# A Helical Minibinder on the Surface of a Nuclease

Our starting design is a 68-residue minibinder that lays its first helix across a nuclease, with its second helix touching one edge of the site.

Target nuclease: MLENKFKQGLTKELKERFPGCVVVHLDPNEVQGHPDLLVLYGSTWAALEGKRSANAPYRPNQDYYVRQMNEMSFAAFIYPENKEEVLNAMERSFQARGTARLSGRK

Starting binder: QEFNAYQEAMLFILLMKAEQKDKDPEDRERWRRAMQALKDGDVDTFRRLVRELARRNPEYAEIVELAQ

Computed backbone of the complex, before any changes:
């Protein structure tokens, strides 16, 4: 399936860009309505909801969940068309949060 | 600090799911307050609310265990 192939390639790229990160593939049988991927990088995290394309339909509450998680850390919908933009924003988020944790919680 | 990155992220996900599934308006508000407490780093309030919610509904035991 196209979406699964996208997610496999994304996992490789995440590990290359964020050395030492842990990519957690959330199991729908354990946690329903969650984002697809949870990326752990040091003391920070990002949540990614994968879509096949920019045109893929949103489920009723996905936009709310992504907005709420983004208020706490970093979260985004990710698909082939916006992948580079999202990964760049995620890198900036990790750098900002990593700096804050090194100098204390601010 | 009190929670590592995995715990923090998973707790927030589980709180959002519980809030969406719970039909009791007062409990839904307690879930929202728990989410806000976690965002604010108010761990004492967060744990109190989650334990109260789980006491009434054993299905939320996983959230209590992760919140310890």
């Amino acid at each position: 399936m196209l979406e699964n192939k996208f997610k496999q390639g994304l996992t490789k790229e995440l590990k290359e860009r964020f050395p030492g990160c842990v990519v957690v593939h959330l199991d729908p049988n354990e946690v329903q309505g969650h984002p697809d991927l949870l990326v752990l990088y040091g003391s920070t995290w990002a949540a990614l909801e994968g879509k096949r394309s920019a045109n893929a339909p949103y489920r009723p509450n996905q936009d709310y969940y992504v907005r709420q998680m983004n208020e706490m850390s970093f979260a985004a919908f990710i698909y082939p068309e916006n992948k580079e933009e999202v990964l760049n924003a995620m890198e900036r988020s990790f750098q900002a949060r990593g700096t804050a944790r090194l100098s204390g919680r601010k | 600090q009190e929670f590592n990155a995995y715990q923090e992220a998973m707790l927030f996900i589980l709180l959002m799911k519980a809030e969406q599934k719970d039909k009791d308006p007062e409990d839904r508000e307690r879930w929202r307050r728990a989410m806000q407490a976690l965002k604010d780093g108010d761990v004492d309030t967060f744990r109190r609310l989650v334990r109260e919610l789980a006491r009434r509904n054993p299905e939320y035991a996983e959230i209590v265990e992760l919140a310890q």

Binder A5, Y6, A9 and M10 rest on a patch formed mostly by strands, including target L26, L38, L40 and W45. Binder F12, I13 and M16 meet the target helix that carries Y65, Q68, M69 and M72, as do binder L38 and K39 from the second helix. Both chains have an L38, so watch which is meant.

Nothing here is measured: the structures are computed, and each effect on binding is a prediction model's judgment of the interface.

## Facing the target helix and nearby loop

What happens with Q to L at position 1 and M to Q at position 16, when Q1 grazes target R101 and M16 lies against target Y65, Q68 and M69? The mutant ranks worse than the start. L1 has no lasting contact, and Q16 keeps only Y65, hydrogen bonding to its backbone. Lost methionine packing is a plausible cause, though the two mutations are not separated.

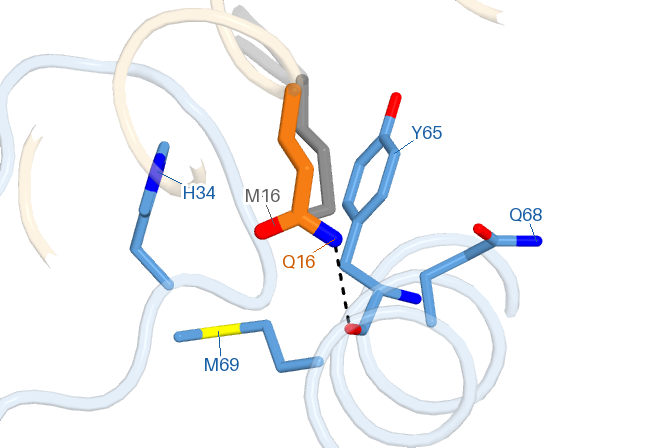
M to Q at position 16 near target Y65, Q68 and M69, with the old side chain gray, the new one orange and target residues blue. In every panel, a dashed line is a polar contact in that particular model; only those that persist from model to model count as bonds in the text.

Binder K17 touches target V31, and K21 has no steady partner. How about K to D at position 17 with K to R at position 21? Computed binding goes up, and this mutant becomes the current lead. D17 still touches V31 and R21 still lacks a partner, so the contacts leave the gain unexplained.

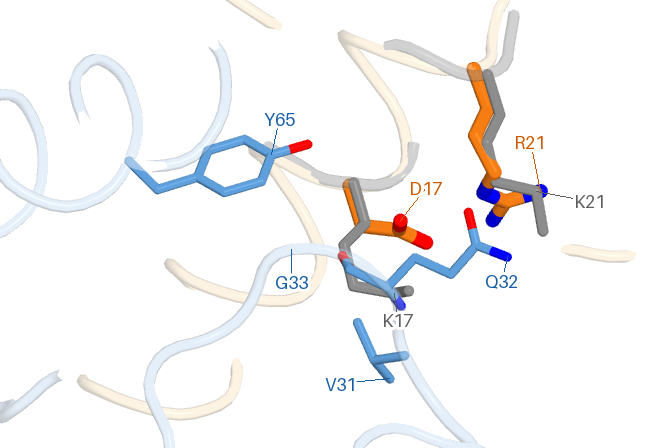
K to D at position 17 and K to R at position 21, near target V31, Q32 and Y65.

Binder L38 only brushes target M72, so does L to V at position 38 matter? It is predicted to destabilize the complex. The valine sits against M72, but binder K39 loses its hydrogen bond to target Q68, and binder A5 loses target W45. A β-branched residue may disturb how the second helix sits.

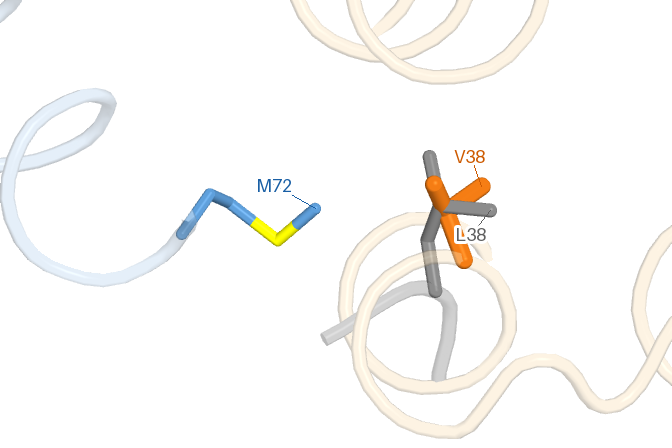
L to V at binder position 38, beside target M72.

What of I to A at position 13 with M to Q at position 16? I13 contacts target P35 and M69, while M16 covers target Y65, Q68 and M69. The mutant ranks far worse, and the model cannot place it reliably. Both mutations remove nonpolar surface from around M69, which probably undermines this patch.

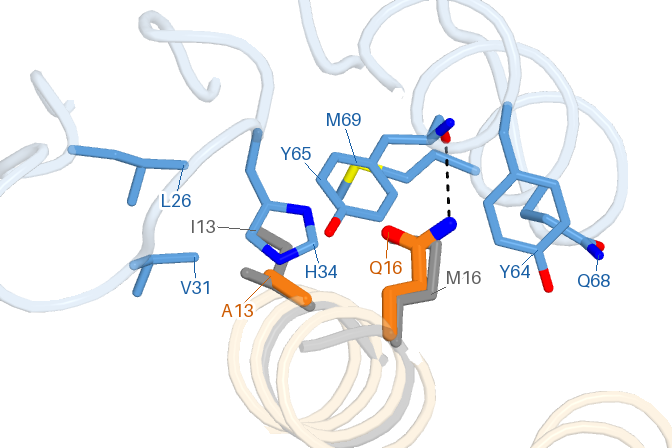
I to A at position 13 and M to Q at position 16, near target H34, Y65, Q68 and M69.

Binder L14 has no regular contact with the target. What does L to Y at position 14 do? Computed binding is about unchanged, and the current lead stays. Y14 and binder I13 both now reach target V31, so an added contact need not bring a predicted gain.

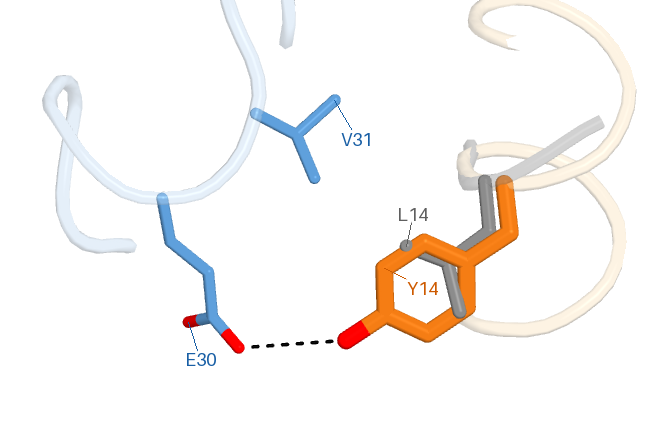
L to Y at position 14, near target E30 and V31.

## Across the strands and the rim around target M72

Suppose we combine Y to S at position 6, E to R at position 8 and L to R at position 38? Y6 rests on target L38 and L40, E8 hydrogen bonds to target W45 and touches M72, and binder L38 grazes that same methionine. Computed binding falls sharply, with no dependable pose. Lost aromatic packing and added positive charge could each contribute.

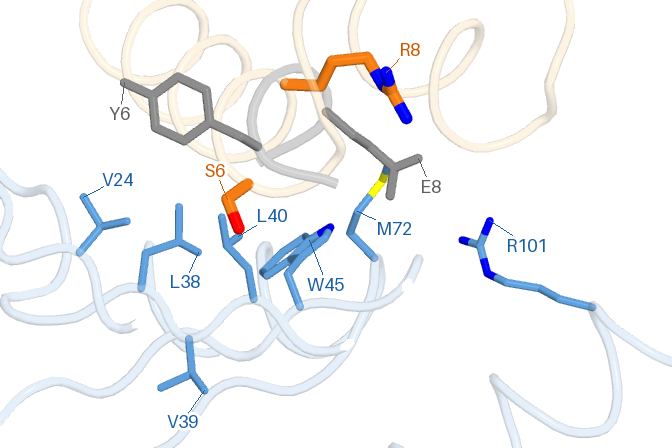
Y to S at position 6 and E to R at position 8, laid onto the earlier design's pose near target L38, L40, W45 and M72.

How do two conservative mutations fare, M to L at position 10 and E to D at position 19? M10 leans on target L26, and E19 just reaches target Y64. The mutant is expected to be a weaker binder. D19 hydrogen bonds to Y64, but L10 loses steady contact, suggesting that methionine's reach may be worth more than the new bond.

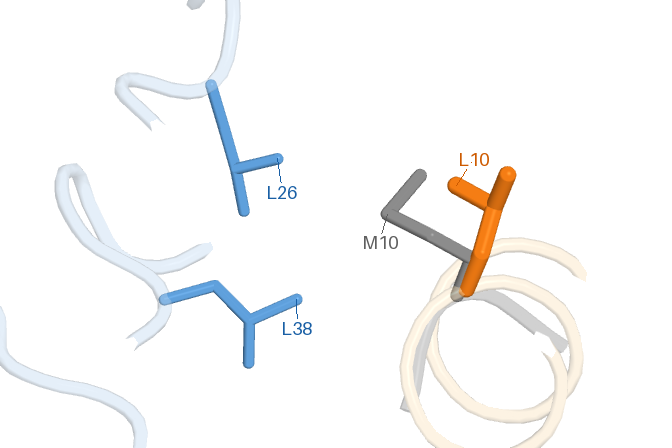
M to L at position 10, near target L26 and L38.

What follows from M to V at position 10, M to Y at position 35 and K to L at position 39? M10 touches target L26 and M35 touches target Q68. K39 hydrogen bonds to Q68, forms a salt bridge with target E71 and lies along target M72. The mutant ranks far worse and has no trustworthy pose. Leucine cannot make lysine's polar bonds, a possible cause that we cannot separate from the other changes.

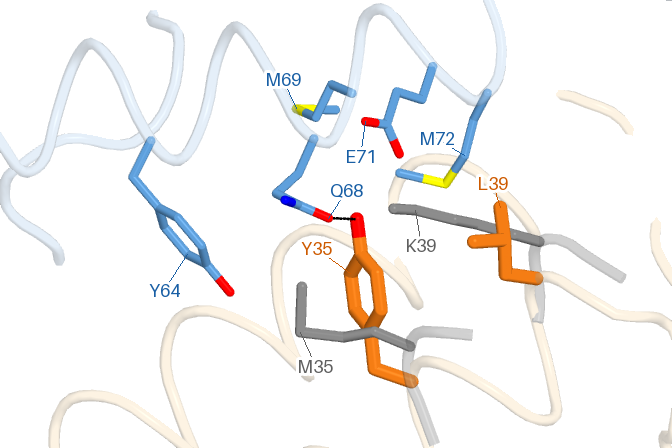
K to L at position 39 and M to Y at position 35, near target Q68, E71 and M72.

Binder A5 nestles against target S43, T44 and W45. How does A to I at position 5 change things? The complex is predicted to be less stable. I5 keeps S43 and T44 but trades W45 for target L40, as though the larger side chain cannot sit where the methyl group does.

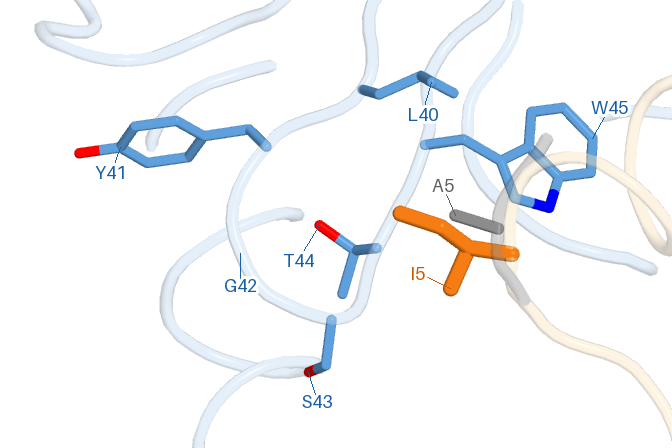
A to I at position 5, among target L40, S43, T44 and W45.

And E to K at position 8 alone, replacing the glutamate that hydrogen bonds to target W45 and touches M72? By the model, this mutant is far less likely to bind, and its placement is uncertain. Lysine cannot accept a hydrogen bond from the tryptophan's ring NH, and its charge may be repelled by nearby target R101.

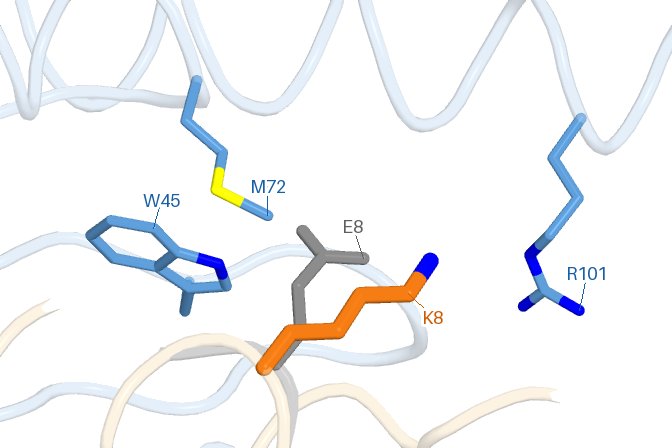
E to K at position 8, near target W45, M72 and R101.

Binder Y6 lies across target L38 and L40, while binder E19 skims target Y64. Where do Y to N at position 6 and E to V at position 19 take us? The mutant ranks far below the current lead, and the model finds no convincing arrangement. Like serine earlier, asparagine is small and polar, probably a poor cover for leucines, though the valine may share the blame.

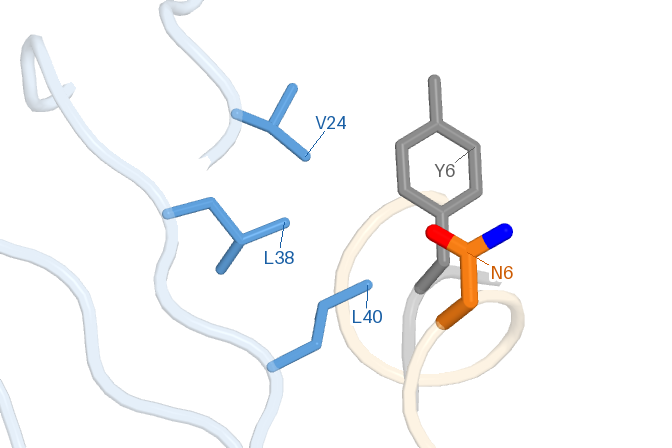
Y to N at position 6, near target V24, L38 and L40.

What about Y to R at position 6, E to D at position 8 and A to L at position 9? Y6 covers target L38 and L40, E8 engages target W45 and M72, and A9 sits on target L38 and W45. Computed binding drops steeply, and no clear pose emerges. Arginine may suit the leucines poorly, aspartate may fall short, or the new leucine may crowd its site.

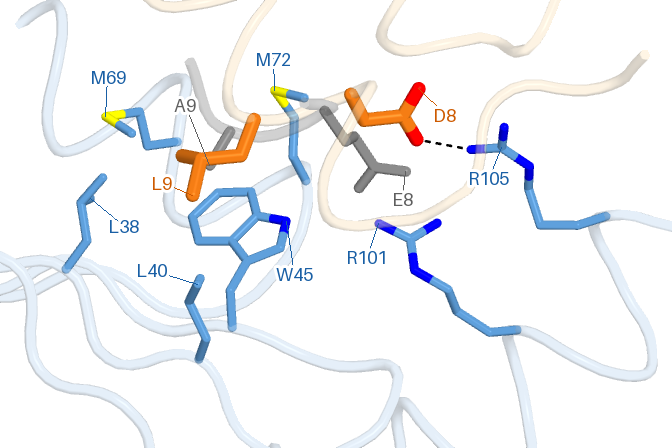
A to L at position 9 and E to D at position 8, near target L38, W45, M72 and R101.

## Around target W45 and M69

Binder F12 presses against target Q68, M69 and M72. What does F to L at position 12 bring? It is predicted to stabilize the complex, and the mutant becomes the current lead. L12 keeps M69 and M72 and lets go of Q68. Binder M16 gains target Y64, while binder Q20 no longer rests on target Y65. A smaller, still nonpolar side chain may let the helix settle more comfortably against the methionines.

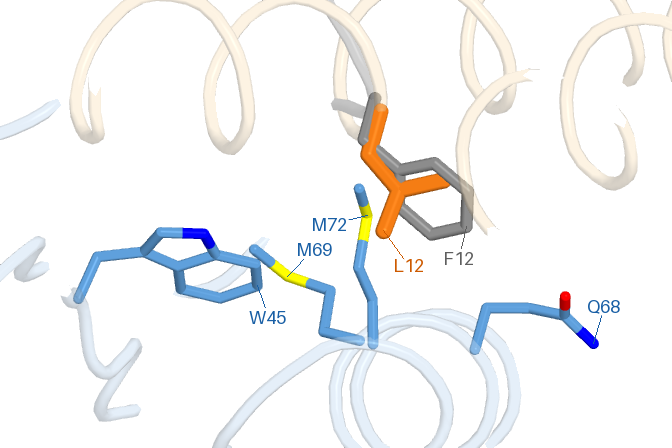
F to L at position 12, near target W45, Q68, M69 and M72.

What if we make A to V at position 9, R to Y at position 21 and D to N at position 27? In the current lead, A9 touches target L38 and W45, R21 has a salt bridge with target E30 and contacts V31, and D27 has no steady partner. This mutant is expected to be a stronger binder, and all three mutations are carried forward. V9 keeps alanine's partners, Y21 and N27 make no lasting contact, and binder L12 now reaches W45. Valine may fill the space beside the tryptophan better, but no mutant isolates its contribution.

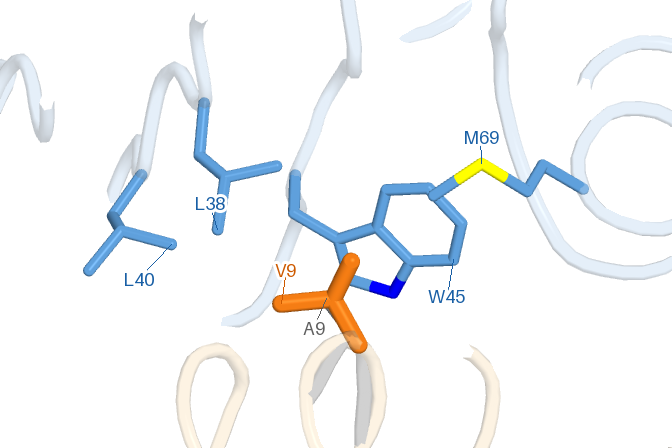
A to V at position 9, near target L38, L40 and W45.

How does A to W at position 5 play out, where alanine meets target S43, T44 and W45? Computed binding goes down sharply. W5 contacts target L40 and S43. Binder Y6 loses L40, binder L12 loses W45, and binder Q1 loses a hydrogen bond to target R101, although binder Q20 gains target N61 and Y65. As with isoleucine, extra bulk here seems to unseat the helix from the strands.

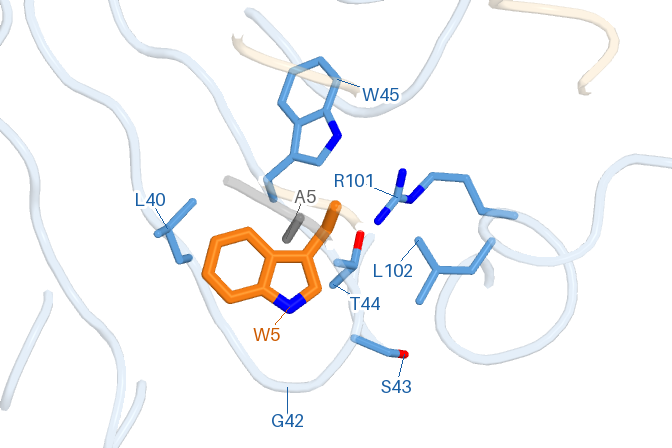
A to W at position 5, near target L40, S43, W45 and R101.

Binder M16 now spans target Y64, Y65, Q68 and M69. What comes of M to H at position 16? The mutant is far less likely to bind, by the model, which cannot settle on a pose. Histidine is more rigid and more polar than methionine. Together with the glutamine mutants, this suggests that the site prefers a flexible, nonpolar side chain.

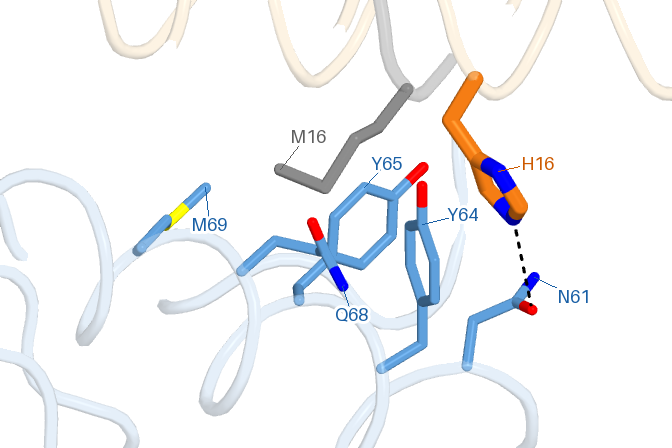
M to H at position 16, near target Y64, Y65, Q68 and M69.

And V to M at position 9 with K to S at position 39? V9 sits on target L38 and W45, while K39 bonds with target Q68 and E71 and lies along M72. The pair is predicted to destabilize the complex greatly. M9 adds target L40, but S39 keeps only M72, and binder Q1 and E8 both lose their bonds to target R101. Crowding at position 9 and the loss of lysine's polar bonds are both plausible causes.

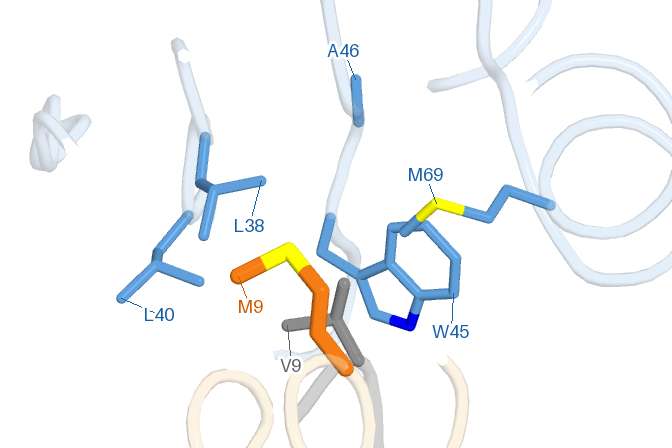
V to M at position 9, near target L38, L40 and W45.

## Between target M72 and R101

Binder E8 now leans on target W45 and M72, hydrogen bonds to W45 and forms a salt bridge with target R101, while binder L38 rests on M72. What should we expect from E to F at position 8 and L to Y at position 38? The mutant ranks far worse. F8 finds no steady partner, Y38 stays on M72, and the binder shifts. Binder A5 leaves target S43 and T44 and binder Q1 loses R101, while binder Q20 gains target Y64 and Y65 and binder M35 gains M72. Losing the glutamate's polar anchors may let the helix slide, though the larger tyrosine could also push it.

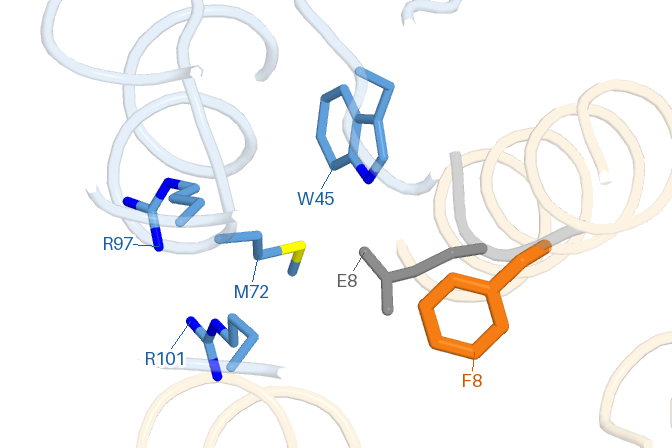
E to F at position 8, near target W45, M72 and R101.

Binder Q1 hydrogen bonds to target R101, and binder L38 touches target M72. What do Q to I at position 1 and L to E at position 38 do? This mutant is expected to be a much weaker binder. I1 only grazes target G42 and S43, and E38 remains against M72. The binder again moves: its A5 loses target S43 and T44 and its E8 loses the hydrogen bond to target W45, while its Y6 and Q20 gain target L38 and Y64, respectively. Isoleucine's side chain cannot hydrogen bond, and a carboxylate is a poor match for methionine, so either mutation could be responsible.

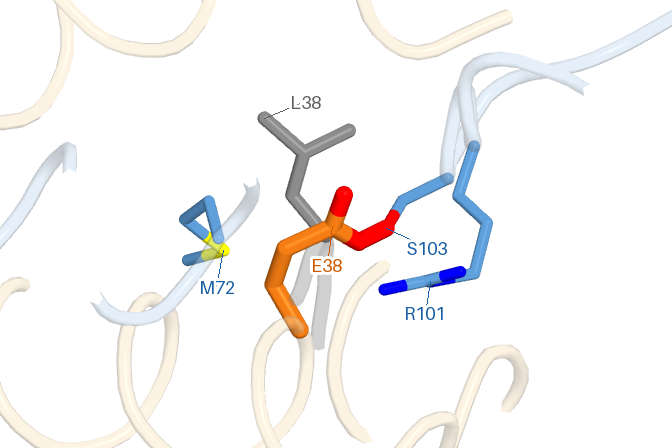
L to E at binder position 38, near target M72 and R101.

## The whole interface

The best design overall carries A to V at position 9, F to L at position 12, K to D at position 17, K to Y at position 21 (by way of arginine) and D to N at position 27. It ranks far better than the start, and the model is confident of its interface.

Final binder: QEFNAYQEVMLLILLMDAEQYDKDPENRERWRRAMQALKDGDVDTFRRLVRELARRNPEYAEIVELAQ

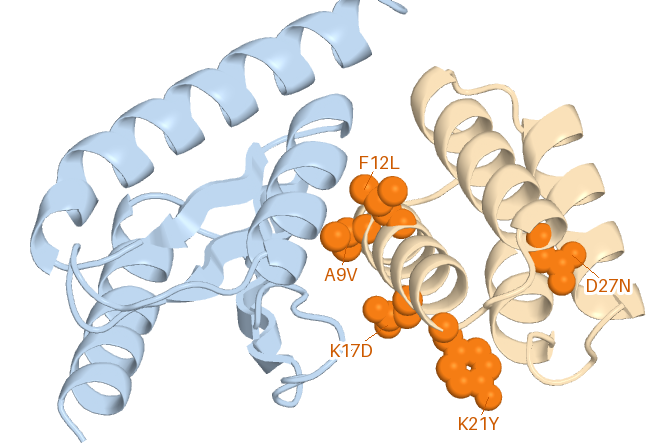
The final complex, with the target pale blue, the binder pale orange and the side chains that differ from the start as orange spheres.

So what does this target want from a binder? The predictions favor a nonpolar helical face with carefully sized side chains. Over the strands, that means a small alanine at position 5 against target S43, T44 and W45, tyrosine at 6 on target L40, valine at 9 on target L38 and W45, and methionine at 10 reaching target L26. Around target M69, it means leucine rather than phenylalanine at 12, isoleucine at 13 and a flexible methionine at 16, with leucine at binder position 38 beside target M72.

At the rim, the predictions favor matched polar partners: glutamate at 8 for target W45 and R101, lysine at 39 for target Q68 and E71, and perhaps glutamine at 1 for R101 and aspartate at 17, which ends up hydrogen bonded to target Y65. Single mutations support the choices at 5, 8, 12, 16 and 38, while the rest come from combined mutations and are less certain.

The predictions argue against bulk at 5, positive charge at 8, polar residues at 16 and valine at 38. More tentatively, they disfavor giving up the ring at 6, going larger than valine at 9, shrinking 13 or removing the lysine at 39.